Mutating a nanobody against a threonyl-tRNA synthetase editing domain

The target is a bacterial protein containing a threonyl-tRNA synthetase editing domain: MKLLMFYAHDFWYRTHERVLETVPDVPSEETHREIAVIFYHAEETDRDREDKVAVKWVKNAKWLARKFGTQRILLHSFNHLASTKAPADVARRLAAVVRDRLERTGFTVSETPFGYQNEWKIHVSGDSLAKVFKEI

The starting binder is a nanobody of 118 residues: QVKLEESGGGLVQAGGSLRLSCAASGSIDDDFDVGWFRQAPGKEREFVADIFWGNGNAYYADSVKGRFTIYRDNYKNTVYLQMNSLKPEDTAVYYCNADDYRNFPDYWGQGTQVTVSS

Modelled complex:
Amino acid sequence: MKLLMFYAHDFWYRTHERVLETVPDVPSEETHREIAVIFYHAEETDRDREDKVAVKWVKNAKWLARKFGTQRILLHSFNHLASTKAPADVARRLAAVVRDRLERTGFTVSETPFGYQNEWKIHVSGDSLAKVFKEI
Amino acid sequence: QVKLEESGGGLVQAGGSLRLSCAASGSIDDDFDVGWFRQAPGKEREFVADIFWGNGNAYYADSVKGRFTIYRDNYKNTVYLQMNSLKPEDTAVYYCNADDYRNFPDYWGQGTQVTVSS
Repeated sequence: MKLLMFYAHDFWYRTHERVLETVPDVPSEETHREIAVIFYHAEETDRDREDKVAVKWVKNAKWLARKFGTQRILLHSFNHLASTKAPADVARRLAAVVRDRLERTGFTVSETPFGYQNEWKIHVSGDSLAKVFKEI
Repeated sequence: QVKLEESGGGLVQAGGSLRLSCAASGSIDDDFDVGWFRQAPGKEREFVADIFWGNGNAYYADSVKGRFTIYRDNYKNTVYLQMNSLKPEDTAVYYCNADDYRNFPDYWGQGTQVTVSS
């Protein structure tokens, strides 16, 4: 799995196009402030090591949030970080486990709608730790 | 290796106070959370409070905000949980936890019982 992580002063998104017909047709638009934004790309091999991926994902997301003193985390599916892609059900299951584990430790977790192309705007902090790439 | 030793649990009346202590032996650095979880009988373990070692910021579950205070001793690897205005719902085993963001699994203490009588 690849993670591209940001600390954002502002993150806005709007649903643009539903690309996965098995997900609900529910348009949304949200603004989030002072938030750790986690772009994730689940890879084909992740299906064979989901427990390890989930643990590493949780630890990296928590670490970034703690470094910037926020309890807010946003998860955004972003299949542009690797050459393979996990099946959609694998990616959704991983994100659900990660969300549950983060919430159980006092974080507020938001997600952009899975199976959509989303329009977004991000104001990334200037701090060097506000932009982190992880291979997990 | 990190070892965690809890103390300060006991029986207290509703509205009373207790202070829990967690002494950590071993290396704790800037990439650790150290704090408290609790588990009541028949319930899942839940987050109470922690401190991020890198900046000393404290974080609290909504159920304990304004009643509990977590702090560390600047001279020790020790974390304290001051529990005020205790309610019967606070009755649980309280576990110290150290989350090392560079490694896994987490470190856990053996727990200390807190019982709040009405």

The site is mostly helical and rich in positive charge. Target K59, K62, R66 and K67 lie around target W63 and face the nanobody's binding loops, CDR1 to CDR3, while target R104, T105 and G106 meet its framework. Numbering is sequential along each chain, with no antibody scheme, and residues belong to the binder unless marked as the target's.

All structures and outcomes here are predicted by a model rather than measured. Each design is compared with the template, the best design so far, which is initially the starting nanobody.

The first design carries Y101M in CDR3, where tyrosine rests against target K59, K62, W63 and R66. It scores above the start and becomes the template. Methionine keeps these contacts except target K59, which F104 also leaves, and D33 gains a salt bridge to target K62. A slimmer side chain may give that charged pair room to meet.

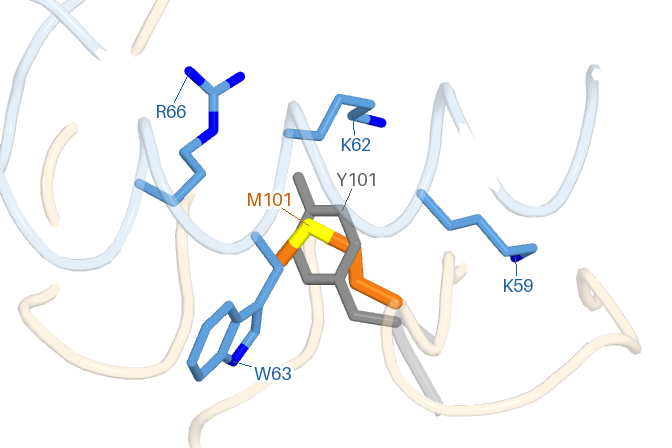
Y101M with target K59, K62, W63 and R66, showing the old side chain in gray, the new one in orange and target residues in blue. Dashes in these pictures mark polar contacts in a single prediction; the text goes by what most predictions agree on, which may be fewer bonds.

D99E lengthens a CDR3 acid that forms salt bridges with target K59 and K62. The mutation is predicted to impair binding and is dropped. Glutamate still pairs with target K62 but only leans on target K59, and D33 loses its packing against target R66. In this template, the shorter acid seems better placed between the lysines.

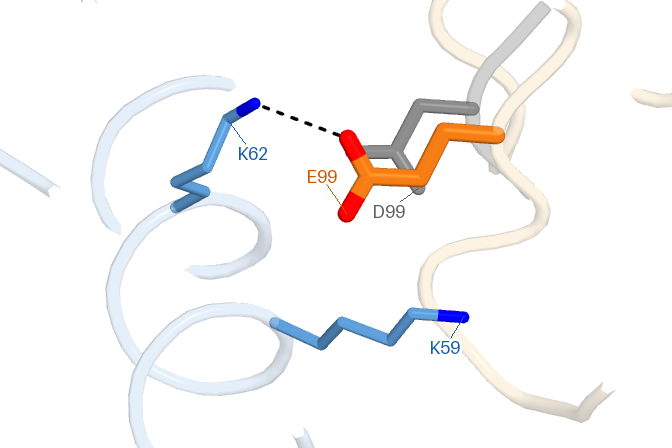
D99E with target K59 and K62.

In CDR2, Y59N replaces a ring that lies against target R66 and Q71. The design scores level with the template, which stays. Asparagine hydrogen-bonds to target Q71, and the N57 backbone gains a hydrogen bond to target R66, so polar contacts may be making up for lost packing.

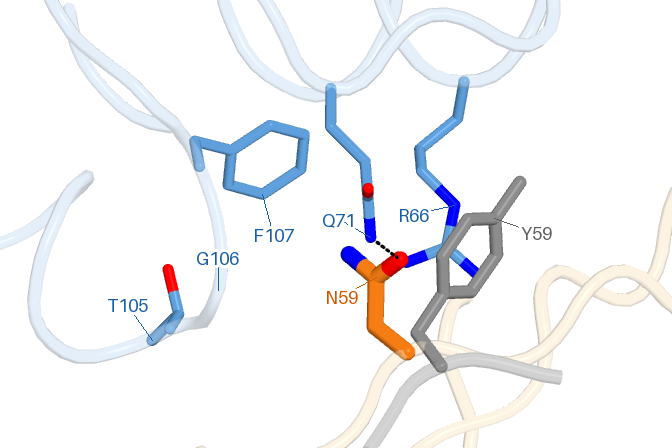
Y59N with target R66, Q71, T105, G106 and F107.

F52M changes the CDR2 phenylalanine that covers target R66 and K67. This design falls far below the template, and the model cannot place it reliably. A flat, rigid ring may support the long stems of arginine and lysine in a way that flexible methionine cannot.

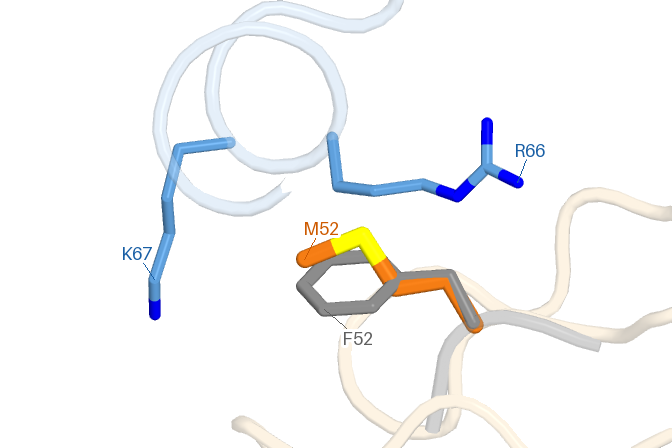
F52M laid onto the template's pose, with target R66 and K67.

D31I puts a hydrophobic residue in CDR1, where aspartate forms a salt bridge with target K67 and both touches and hydrogen-bonds to target W63. Predicted binding is severely impaired, and no dependable complex emerges. Isoleucine can supply neither the charge nor the hydrogen bond, which is the likely cost.

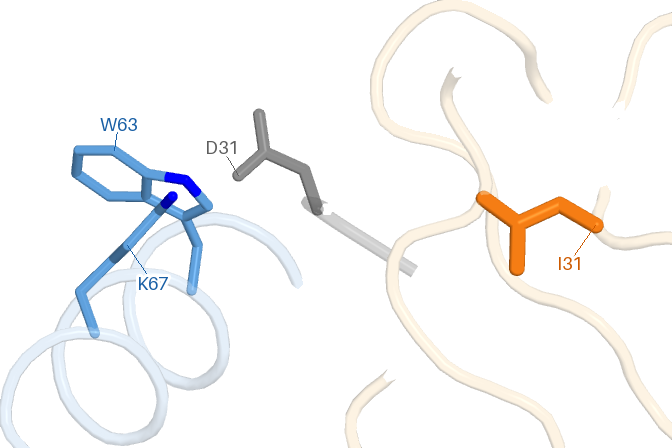
D31I laid onto the template's pose, with target W63 and K67.

Next, F104P removes a CDR3 ring that contacts target V55. Predicted binding is essentially unchanged, and the template keeps F104. Proline settles against target K59, while the N103 backbone loses its hydrogen bond to that lysine. A large aromatic side chain appears to be optional here.

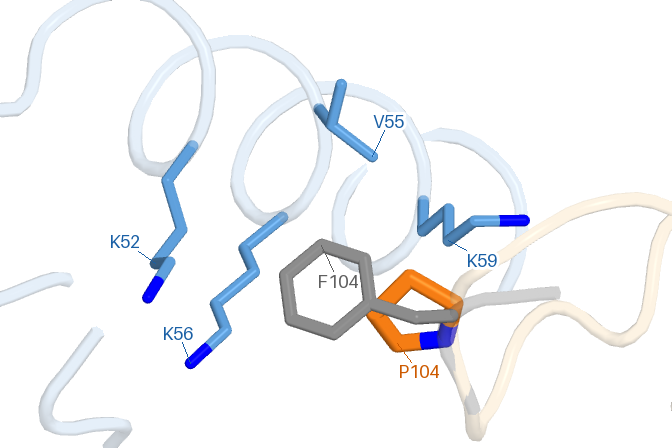
F104P with target K52, V55, K56 and K59.

Y59F takes only the hydroxyl from the tyrosine beside target R66 and Q71. The design scores far below the template. The ring keeps the same partners, F104 regains target K59, and the N103 backbone loses its hydrogen bond to it. These small shifts do not explain so large a drop, although the tolerance for asparagine suggests that a polar group matters at this position.

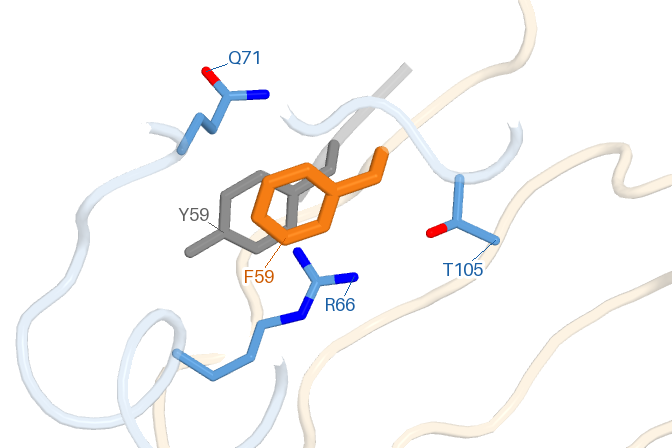
Y59F with target R66, Q71 and T105.

One design combines D31I, D99S and F104S. The old residues engage target W63 and K67, target K59 and K62, and target V55, respectively. Together the mutations are predicted to impair binding greatly, leaving no trustworthy placement. D31I does as much alone, so the effects of the serines cannot be read from this result.

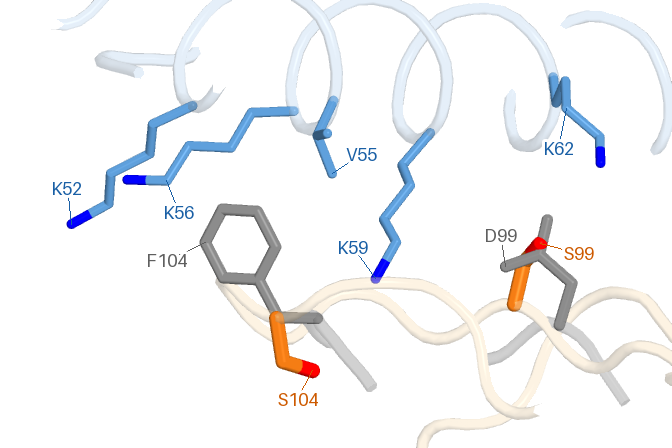
F104S and D99S with target K52, V55, K56, K59 and K62.

D106E extends another CDR3 acid, one paired with target K59. It scores below the template. The salt bridge disappears and glutamate only grazes the lysine, probably because the extra methylene carries the charge out of position.

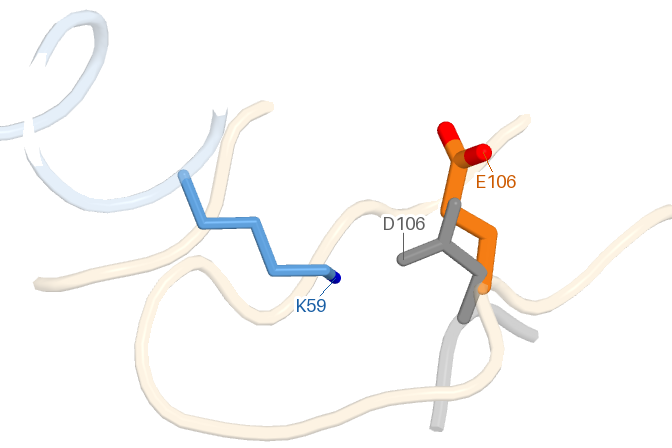
D106E with target K59.

N55K, D99E and M101Y come together next. In the template, N55 of CDR2 brushes target R66, D99 pairs with target K59 and K62, and M101 lies on target K62, W63 and R66. The combination scores far below the template. K55 rests on target K67 and hydrogen-bonds to its backbone, E99 keeps a salt bridge only to target K62, and Y101 reaches target K59 again. D33 loses its bridge to target K62. Adding a lysine to face this positive surface may be costly, but no design tests it alone.

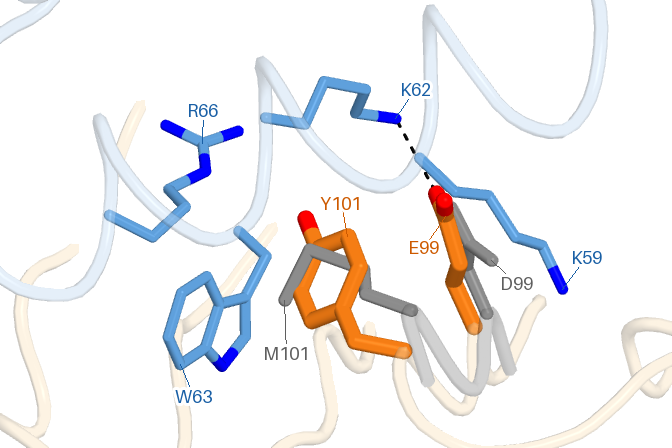
M101Y and D99E with target K59, K62, W63 and R66.

D33Q neutralizes a CDR1 aspartate that forms salt bridges with target K62 and R66. A large loss in predicted binding follows, with no clear binding mode. Glutamine can still hydrogen-bond, so the position probably needs the negative charge, the shorter reach, or both.

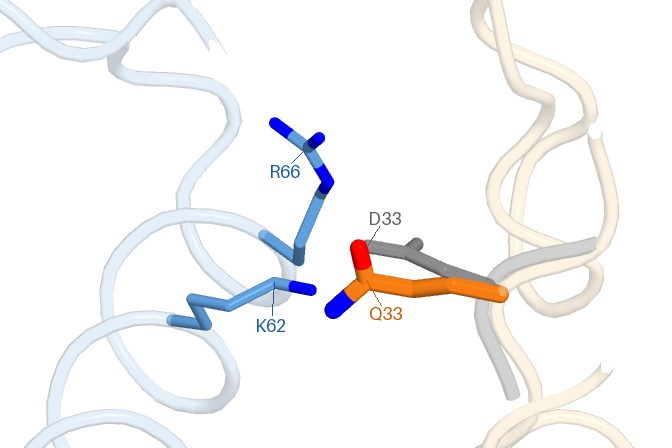
D33Q laid onto the template's pose, with target K62 and R66.

Y59N, D99E and M101Y are then combined. Beforehand, Y59 contacts target R66 and Q71, D99 pairs with target K59 and K62, and M101 touches target K62, W63 and R66. This design scores above the template and replaces it, so N59, E99 and the original Y101 are carried forward.

N59 now hydrogen-bonds to target Q71 and to the backbone of target T105 and G106. N55 bonds to the backbone of target R66, and the N57 backbone also bonds to that arginine. E99 pairs with target K62, which D33 releases. Y101 covers target K59, K62 and W63, and E99 and F104 also lean on target K59. The previous three-mutation design shares D99E and M101Y, which points to CDR2 as the difference, whether through gaining N59 or keeping N55. Since Y59N alone is neutral and D99E alone unfavorable, these mutations seem to depend on their surroundings.

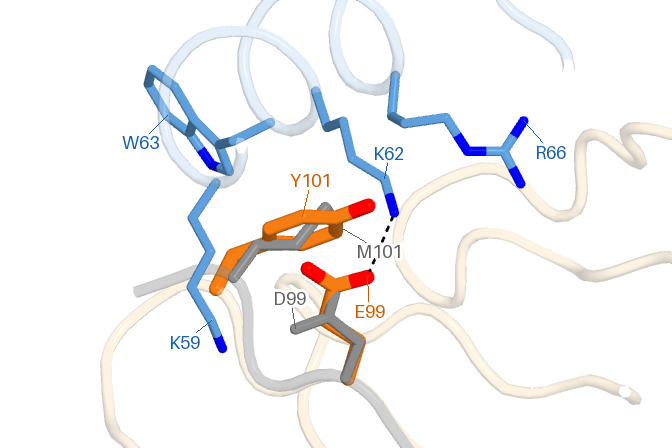
M101Y and D99E beside target K59, K62, W63 and R66.

D50W, N59K and N103Y alter CDR2 and CDR3. D50 forms a salt bridge with target R66, N59 bonds to target Q71, T105 and G106, and the N103 backbone bonds to target K59. The design scores far below the new template and cannot be positioned with confidence. Trading an acid for a bulky ring while adding positive charge plausibly suits this site poorly, though no single mutation can be blamed.

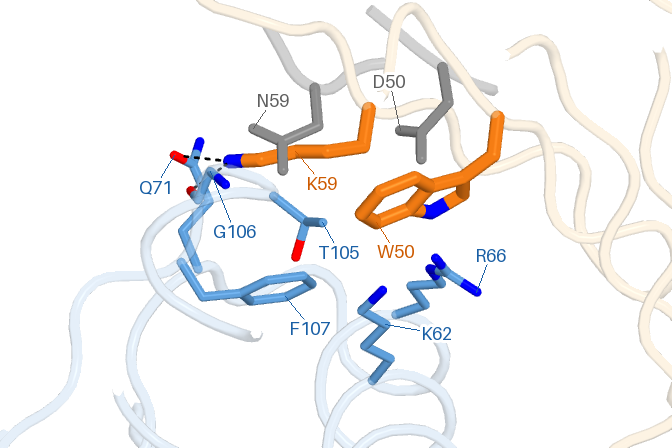
N59K and D50W with target K62, R66, Q71, T105, G106 and F107.

F52D substitutes an acid for the ring lying on target R66 and K67. It is predicted to impair binding severely. The nanobody shifts, D52 hardly reaches target R66, and D31 loses hold of target W63 and K67. New contacts from D33 to target K62, F47 to target G106 and N57 to target R66 do not compensate. Taken with F52M, this suggests that the ring's shape matters more here than a complementary charge.

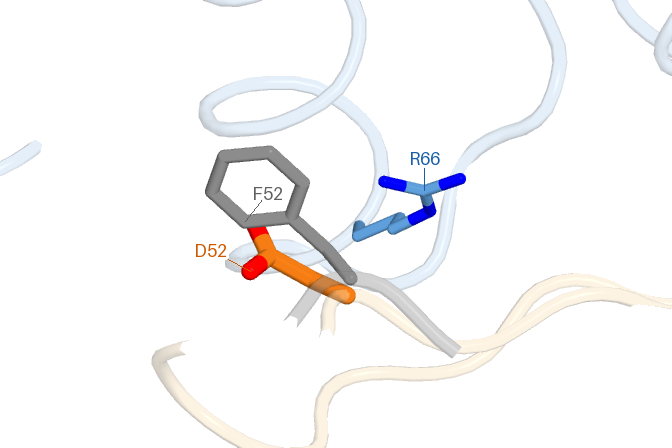
F52D with target R66, the old binder laid onto the new pose.

P105A changes a CDR3 proline that has no lasting contact with the target. The mutation is predicted to improve binding and joins the template. Alanine itself only skims target K59, but E99 gains a salt bridge to that lysine and F47 gains contact with target G106. The D100 and N103 backbones lose their hydrogen bonds to target K59, and F104 leaves target V55. Removing proline's backbone constraint may let the loop present E99 to both target K59 and K62.

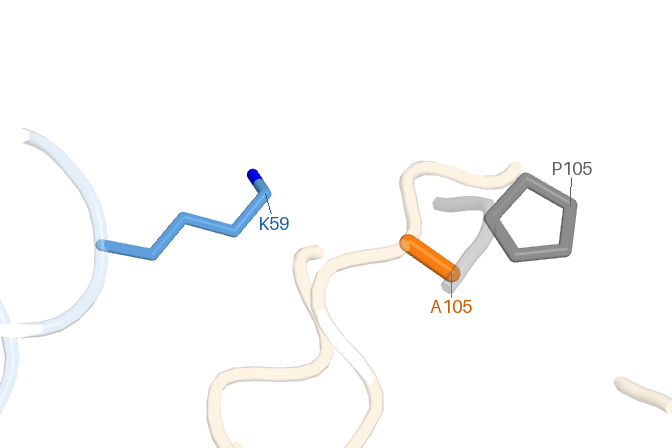
P105A with target K59.

N59Y restores the starting tyrosine at a position that now sits only loosely against target R66, Q71, T105, G106 and F107. The design scores about the same as the template, so N59 stays. Tyrosine again lies on target R66 and Q71, while F47 loses target G106 and the N57 backbone loses its bond to target R66. The gains and losses appear to balance.

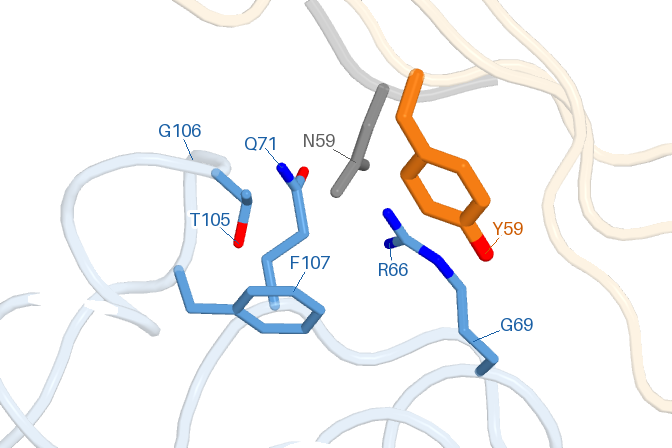
N59Y with target R66, G69, Q71, T105, G106 and F107.

I51Q and A58Q change CDR2 residues on the fringe of target R66, and in the same design D106Y replaces an acid paired with target K59. Predicted binding falls sharply. Both glutamines remain peripheral, Y106 rests on target K59 without a salt bridge, and N59 gains contact with target G106. The missing bridge is a plausible cause given D106E, but the glutamines could also disturb CDR2.

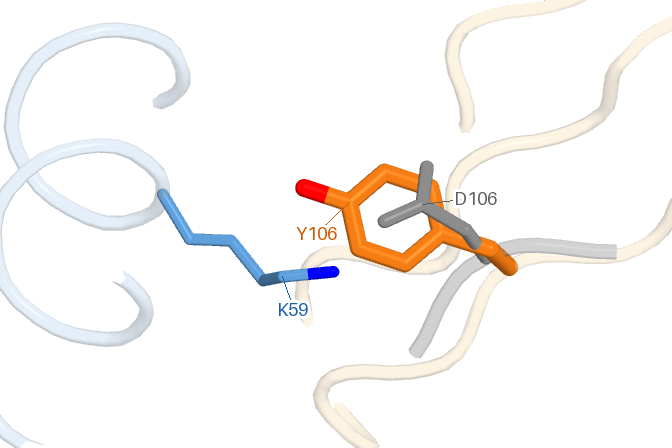
D106Y with target K59.

V34I slightly enlarges a CDR1 residue that makes no consistent contact with the target. The design scores on a par with the template and is not adopted. Isoleucine also stays clear of the interface, which probably accounts for the lack of effect.

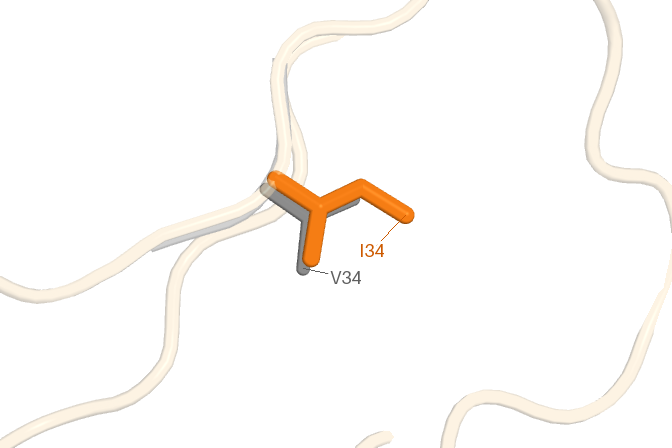
V34I, with no target residue near enough to be drawn.

The best design overall carries Y59N, D99E and P105A. It scores far above the start, and its interface is predicted with confidence: QVKLEESGGGLVQAGGSLRLSCAASGSIDDDFDVGWFRQAPGKEREFVADIFWGNGNANYADSVKGRFTIYRDNYKNTVYLQMNSLKPEDTAVYYCNAEDYRNFADYWGQGTQVTVSS

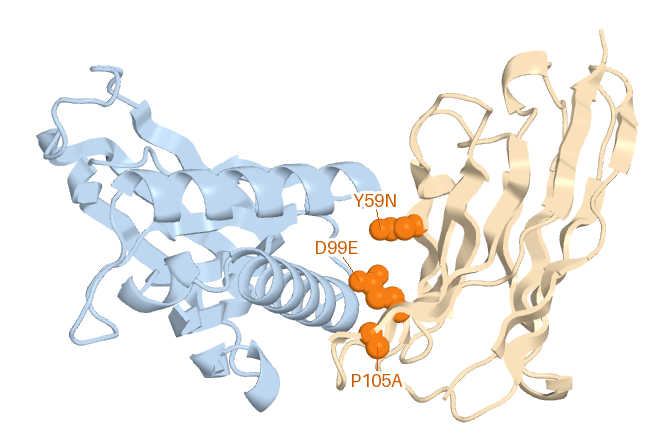
The final complex, with the target in pale blue, the binder in pale orange and side chains that differ from the start as orange spheres.

The predictions favor a binder that meets this positive helix with precisely placed acids: D31 at target K67 and W63, D33 and D50 at target R66, D106 at target K59, and an acid at position 99 reaching both target K59 and K62. Single mutations support aspartate at positions 31, 33 and 106. Glutamate at 99 spans both lysines in the design with alanine at 105.

They also favor phenylalanine at 52, lying across target R66 and K67. Position 101 accepts tyrosine or methionine against target K62 and W63, position 104 tolerates proline, and position 59 suits a neutral side chain able to hydrogen-bond, either asparagine or tyrosine. In the framework, F37 and F47 cover target T105 and E44 pairs with target R104, though no mutation tests them.

The changes to avoid, by these predictions, are neutralizing the CDR1 acids, lengthening D106, giving up the ring at 52 and placing phenylalanine at 59. Added lysines in CDR2 also call for caution, although they appear only alongside other mutations.